Side-chain swaps in a minibinder against FlhB

The starting design is a 71-residue minibinder that lays its second and third helices against the flagellar biosynthetic protein FlhB from Methylobacterium. Nothing was measured here; the structures and binding effects are all computed predictions.

Target: MILANPTHYAIALRYDQGENDAPMVLAKGKDLIALRIREIAEKHRIEVVIDKALTRAMYDHVEVDRAIPAEFYRAVANLLVYVITRKGR

Starting design: MSRVEELLELLGRQVEKYEDGDVKFLYRFFRRFFEERGDSDPEIFRLFTRFFARWFRERGDDGIDFDRFLR

In silico complex, binder last:
């Protein structure tokens, strides 16, 4: 799952690997790097969620290869439920 | 036992019957949410409960009476 502010930020979250209890940050980027992250996601059919406020709020507080901070659990839970519900139609 | 703890216990047993990685992850994240935040959050509790109620219903599984948890 990719969180994106369309042209400015992207955060790639990984959640589908067995032992993690919270989403892990796979990558993050600004500007050209954010566009590259979104290009790779589209090629591999990875869900991209546009949420300008959340992506901006998280960007400076997440670290690659670490779980998201607990302060973002509520917001990310809403997004994951939405994404997974759509997949399981 | 709290309402959240009761649902988590029931869900833990029920999701193990399936090989769906997404539903299993959402169960673990739901559990982690309440361990880390330490709070009862009615909106998030309802969000997860409604997701699981729908998920099992779509699969014909009536092993958990979700109405108890949704009021």
């Amino acid at each position: 799952m990719i969180l994106a502010n369309p042209t400015h930020y992207a955060i790639a979250l990984r959640y589908d690997q067995g032992e993690n209890d919270a989403p892990m940050v796979l990558a993050k980027g600004k500007d050209l790097i954010a566009l590259r992250i979104r290009e790779i996601a589209e090629k591999h059919r990875i869900e991209v969620v546009i949420d300008k406020a959340l992506t901006r709020a998280m960007y400076d507080h997440v670290e690659v290869d670490r779980a998201i901070p607990a302060e973002f659990y509520r917001a990310v839970a809403n997004l994951l439920v939405y994404v997974i519900t759509r997949k399981g139609r | 036992m709290s309402r959240v703890e009761e649902l988590l216990e029931l869900l833990g047993r029920q999701v193990e019957k399936y090989e769906d990685g997404d539903v299993k992850f959402l169960y673990r994240f739901f559990r982690r949410f309440f361990e880390e935040r330490g709070d009862s959050d009615p909106e998030i509790f309802r969000l997860f409960t409604r997701f699981f109620a729908r998920w099992f219903r779509e699969r014909g599984d009536d092993g958990i009476d979700f109405d108890r948890f949704l009021r």

Binder helix 2 sets Phe25, Leu26, Phe29 and Phe33 against a target surface that includes Pro23, Tyr73, Leu80 and Ile84. Helix 3 adds Leu47, Phe48 and Phe51 around target Val81, and salt bridges reach target Asp21, Arg74 and Lys87. Each candidate is built on the running best, initially this design.

Swap in D22I+F33W+L47I and the binder ends up far weaker in the prediction. Binder Asp22 had paired with target Lys87, Phe33 lay against target Tyr73 and Arg74, and Leu47 against target Asn78 and Val81. The candidate cannot be placed reliably, so the missing charge and reshaped packing are only plausible causes.

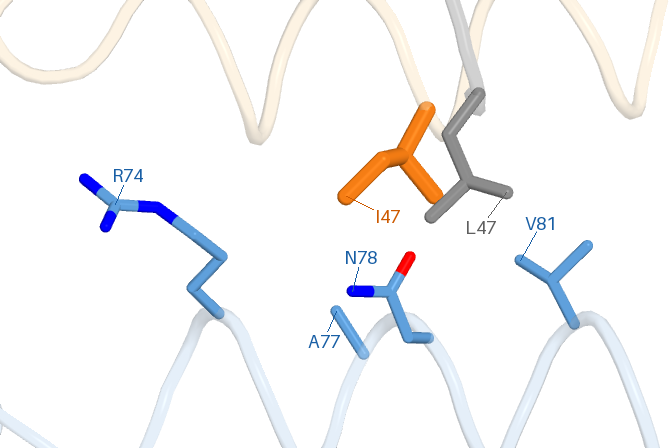
L47I is shown with the old side chain gray, the new one orange, and target Arg74, Ala77, Asn78 and Val81 blue. Each close-up shows one of several predicted models, with close polar atoms joined by dashes; the description keeps to bonds found in a majority of the models.

R32N+D41Q+L47W appears to impair predicted binding severely. It shortens binder Arg32, which rested on target Asp21 and Tyr73, removes the loop charge that paired with target Arg74, and puts a bulky ring where Leu47 fitted. No trustworthy complex emerges to show which matters.

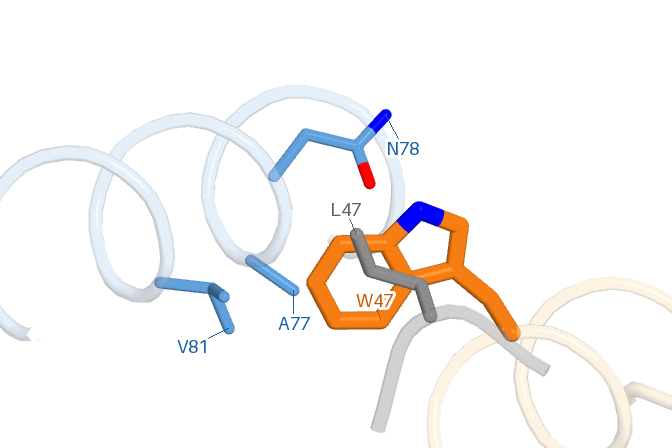
L47W is shown with target Ala77, Asn78 and Val81.

Against the target, the R37N+P42E form is predicted to perform better than the running best. In helix 2, Arg37 hydrogen-bonded to the backbone of target Ala70, whereas Asn37 only grazes target Tyr73. Binder position 42 makes no lasting contact either way. The contacts don't explain the gain, but both swaps carry forward.

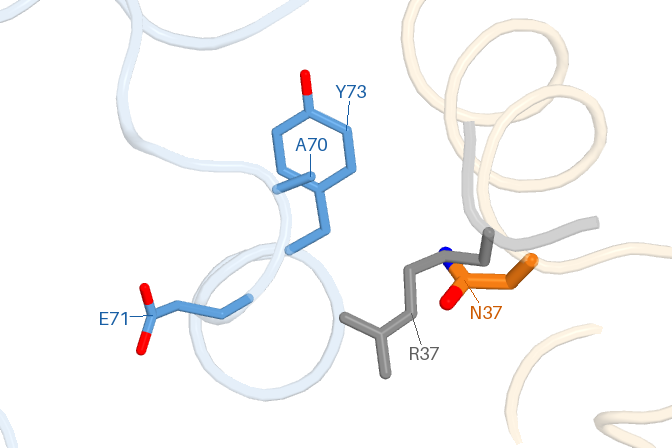
R37N is shown with target Ala70, Glu71 and Tyr73.

Swap in R28L+I44N and the modelled binder ends up much weaker. Binder Arg28 had a salt bridge to target Asp21 and hydrogen bonds to that loop's backbone, which a leucine side chain cannot supply. Binder Ile44, which leaned on target Arg74, turns polar. Either could hurt, though the new placement is uncertain.

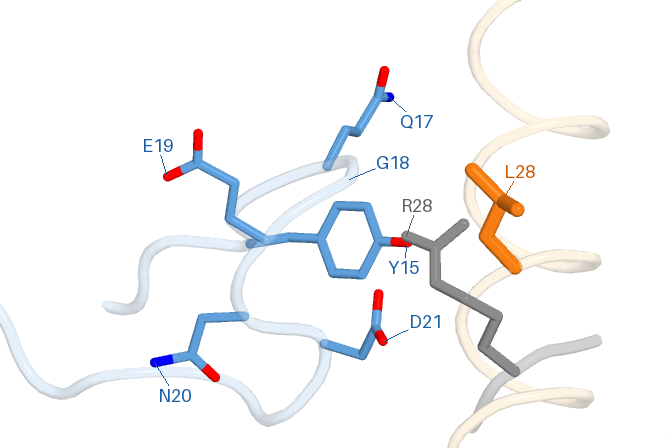
R28L is shown with target Tyr15 and the stretch from Gln17 to Asp21.

R32M+E36D+L47R appears to impair computed binding badly. Binder Arg32 and Glu36 both lay against target Tyr73, and Leu47 covered target Val81. A charge beside that valine is probably unwelcome, but without a dependable pose this remains a guess.

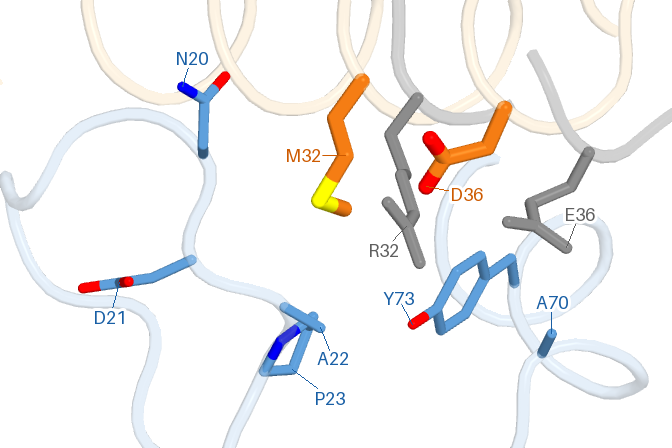
R32M+E36D is shown with target residues including Asp21, Ala70 and Tyr73.

The L26A+L47I form is predicted to perform far worse than the running best. Alanine may fall short of target Ile84, which binder Leu26 touched, while isoleucine at 47 branches nearer the backbone and tends to suit helices less well. Again, no convincing binding arrangement appears.

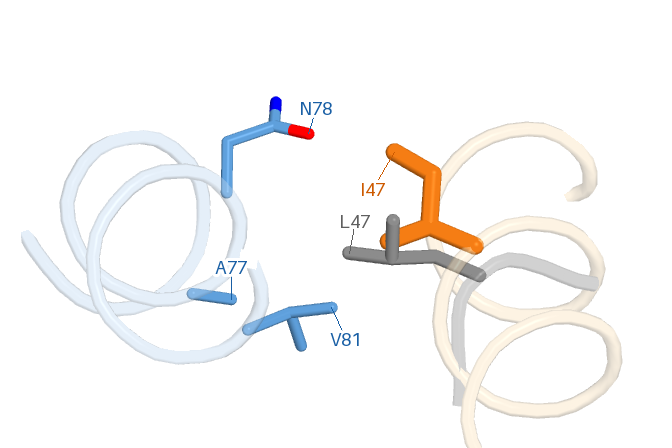
L47I is shown beside target Ala77, Asn78 and Val81.

Swap in G21R+F29L and the binder is expected to end up far weaker. Binder Gly21 had no regular partner, but Phe29 sat among target Ala22, Pro23, Tyr73, Ala77 and Leu80. Leucine probably underfills that hydrophobic site, although the pose is unresolved and the added arginine could share the blame.

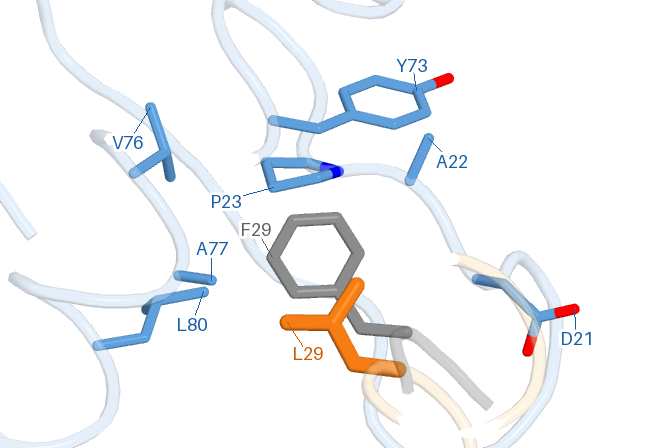
F29L is shown with target residues including Pro23, Tyr73, Ala77 and Leu80.

I44M+E58R appears to improve predicted binding. In helix 3, Met44 rests on target Arg74 as isoleucine did, and position 58, previously out of contact, now brushes target Arg89. Binder Phe48 loses touch with target Val81. Flexible methionine may follow the hydrocarbon stem of Arg74 better, but neither swap is isolated. Both are kept.

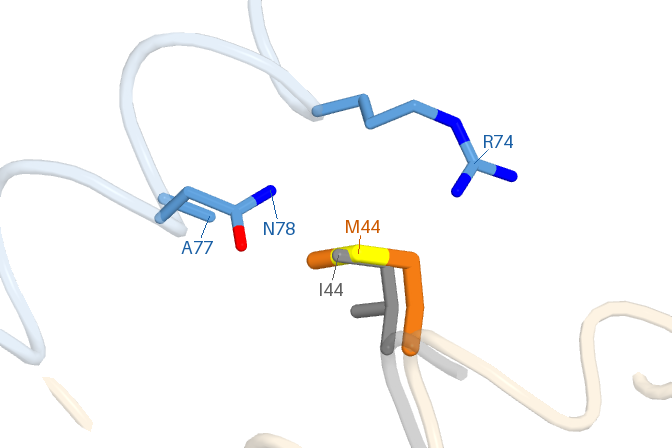
I44M is shown with target Arg74, Ala77 and Asn78.

Against the target, the R32Q+F33Y+F48Y form performs far worse than the running best in the prediction. Binder Gln32 keeps its neighbors but loses the hydrogen bond Arg32 had by now made to target Tyr73. Binder Tyr33 retains the old contacts, while Tyr48 hardly reaches target Ala77. The added hydroxyls may be awkward to bury.

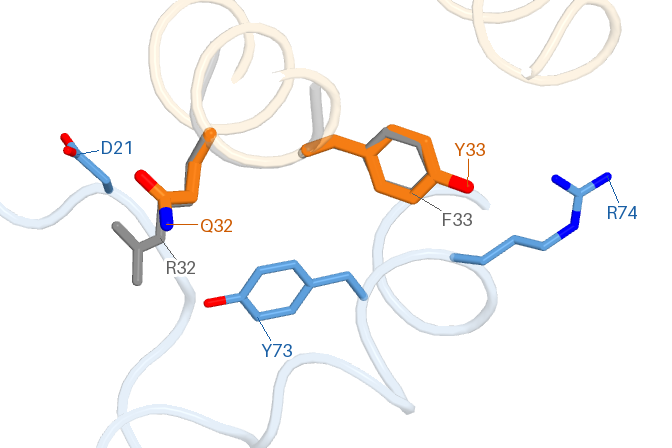
R32Q+F33Y is shown with target Asp21, Tyr73 and Arg74.

Swap in D22E+L26Y and predicted binding ends up much weaker. Binder Glu22 keeps the bridge to target Lys87 and gains a hydrogen bond to target Tyr15, but approaches the target's negative Asp16. Binder Tyr26 extends beyond target Ile84 to Leu80, Val81 and the Ala77 backbone. Repulsion or crowding may outweigh the extra contacts.

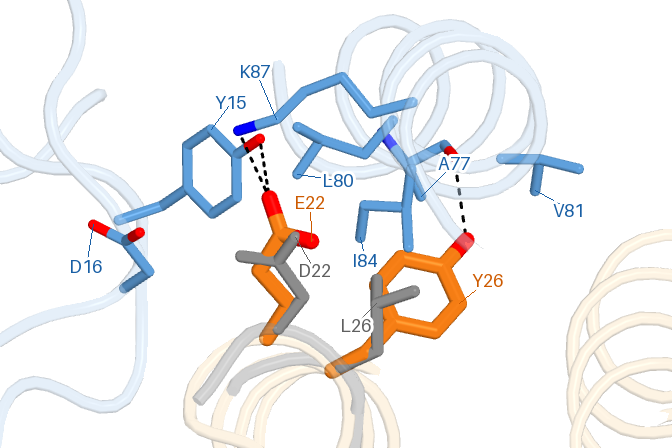
D22E+L26Y is shown with target residues including Tyr15, Asp16, Ala77, Ile84 and Lys87.

L26R+R32G+L47V appears to impair modelled binding sharply. It introduces a charge where binder Leu26 met target Ile84, strips away the side chain that held target Tyr73, and shrinks the one covering target Val81. Glycine may also loosen helix 2. The complex is too uncertain to separate these effects.

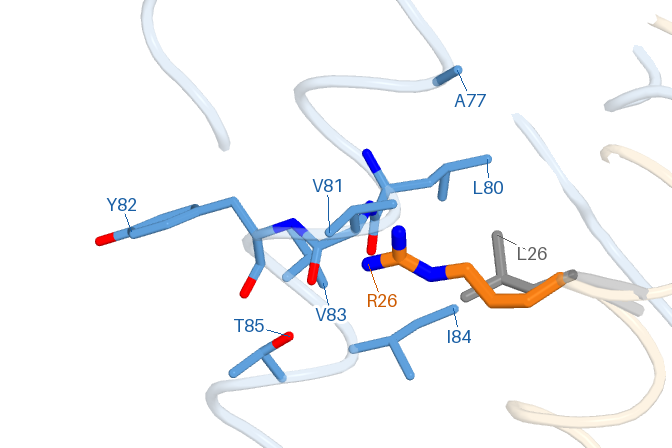
L26R is laid onto the earlier design's pose, with target residues including Leu80, Val81 and Ile84.

The G21Y+N37L form is predicted to perform on a par with the running best. Both helix 2 positions turn glancing contacts into fuller ones: Tyr21 hydrogen-bonds to target Gln17, and Leu37 settles against target Tyr73. The added contact brings no evident benefit, and neither swap is kept.

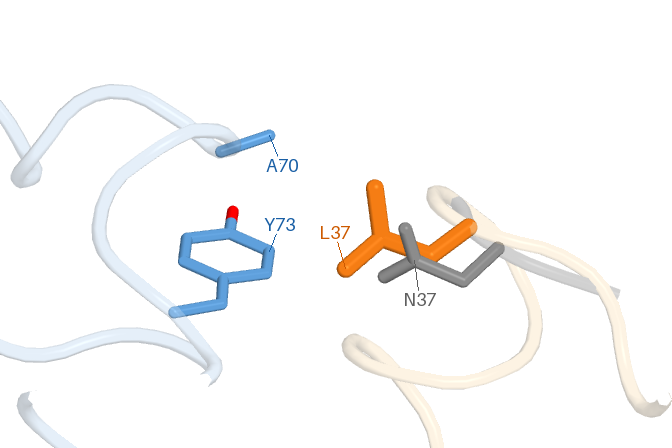
N37L is shown with target Ala70 and Tyr73.

Swap in E19D+E36V+R71Q and the binder ends up stronger in the prediction. Binder Glu36 touched target Ala70 and Tyr73, and Val36 keeps only the latter. A nonpolar neighbor may suit that ring better, though the binder's loop swaps at 19 and 71, neither in steady contact, could help indirectly. All three carry forward.

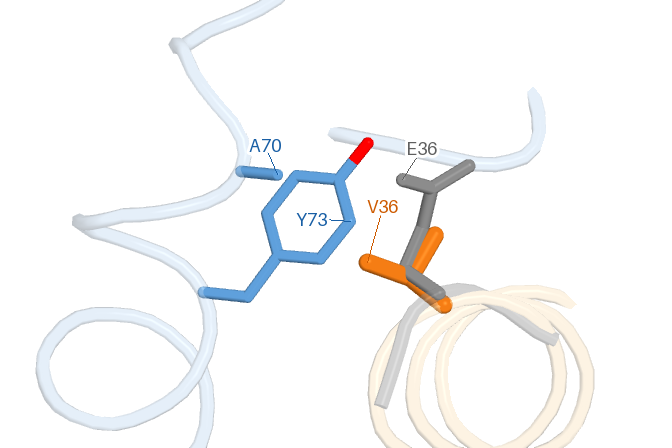
E36V is shown with target Ala70 and Tyr73.

Q14R+Y27F+A53K appears to have essentially no effect on predicted binding. These positions, one in each binder helix, have no consistent target partner before or after, which probably explains the tolerance. Binder Arg54 picks up target Thr85, but the running best stands.

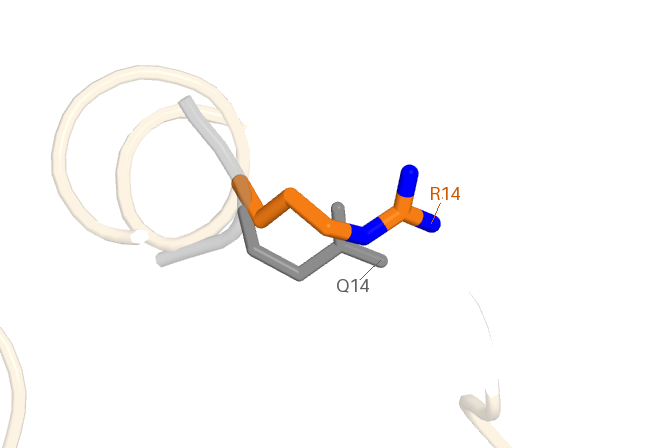
Q14R is shown with no target residue close enough to draw.

Against the target, the L26I+M44V form is expected to perform worse than the running best. Binder Ile26 still meets target Ile84, and Val44 still meets target Arg74. Binder Leu47 and Arg54 even gain contacts with target Ala77 and Thr85, respectively. The contacts don't explain the drop; two more beta-branched residues may be a burden on the helices.

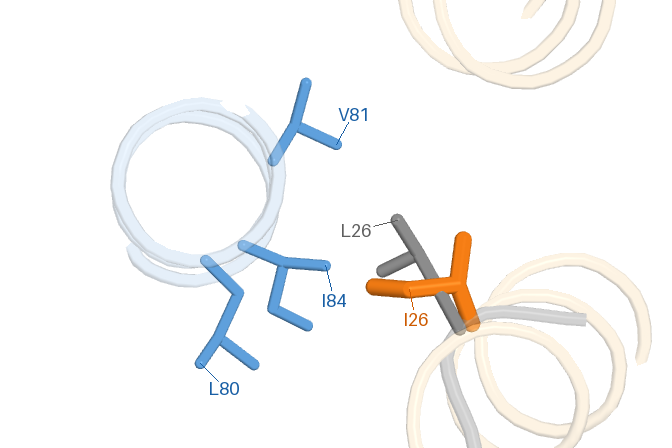
L26I is shown with target Leu80, Val81 and Ile84.

Swap in E16A+Y27F+S40D and the candidate is predicted to bind much like the running best. These binder positions, in helix 1, helix 2 and a loop, hold no steady target contact in either form. Binder Arg28 newly touches target Glu19 without apparent benefit, so the swaps are dropped.

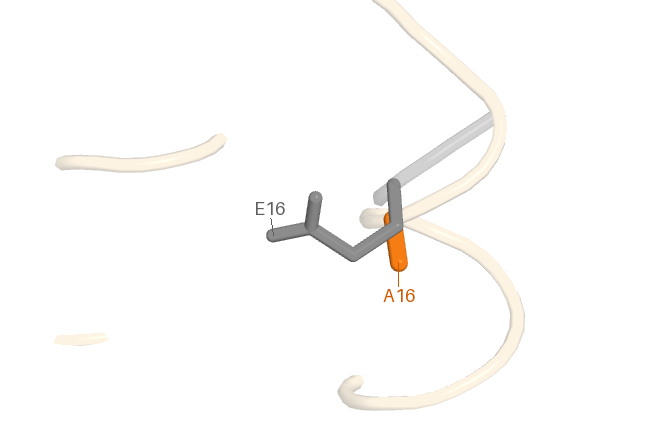
E16A is shown with no target residue near enough to draw.

The overall best carries E19D+E36V+R37N+P42E+I44M+E58R+R71Q. It is predicted to bind far better than the start, with a confidently modelled interface.

Final design: MSRVEELLELLGRQVEKYDDGDVKFLYRFFRRFFEVNGDSDEEMFRLFTRFFARWFRRRGDDGIDFDRFLQ

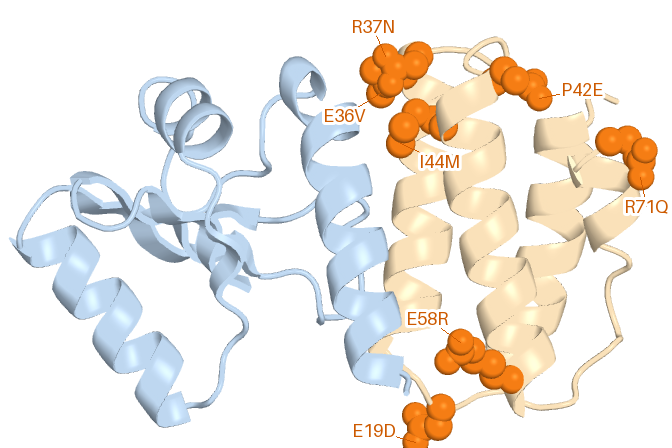
The final complex has the target pale blue, the binder pale orange, and side chains that differ from the start as orange spheres.

For this target, the predictions favor a hydrophobic binder face: Phe25 and Phe29 around target Pro23, Phe33 on target Tyr73, Leu26 on target Ile84, and Leu47, Phe48 and Phe51 along the target helix bearing Ala77 and Val81. Around it they favor complementary charges, with binder Arg28, Arg31 and Arg32 near target Asp21, binder Asp41 and Glu43 at target Arg74, and binder Asp22 at target Lys87. Methionine at binder position 44 and valine at 36 both belong to improved candidates.

Because the swaps came in groups, the cautions are inferences. Every candidate that alters binder Leu26, Arg32 or Leu47 fares worse in the predictions, even with a conservative replacement. Avoid shrinking the core side chains, crowding them, or adding charges or hydroxyls among them, and don't assume that extra contacts will improve predicted binding.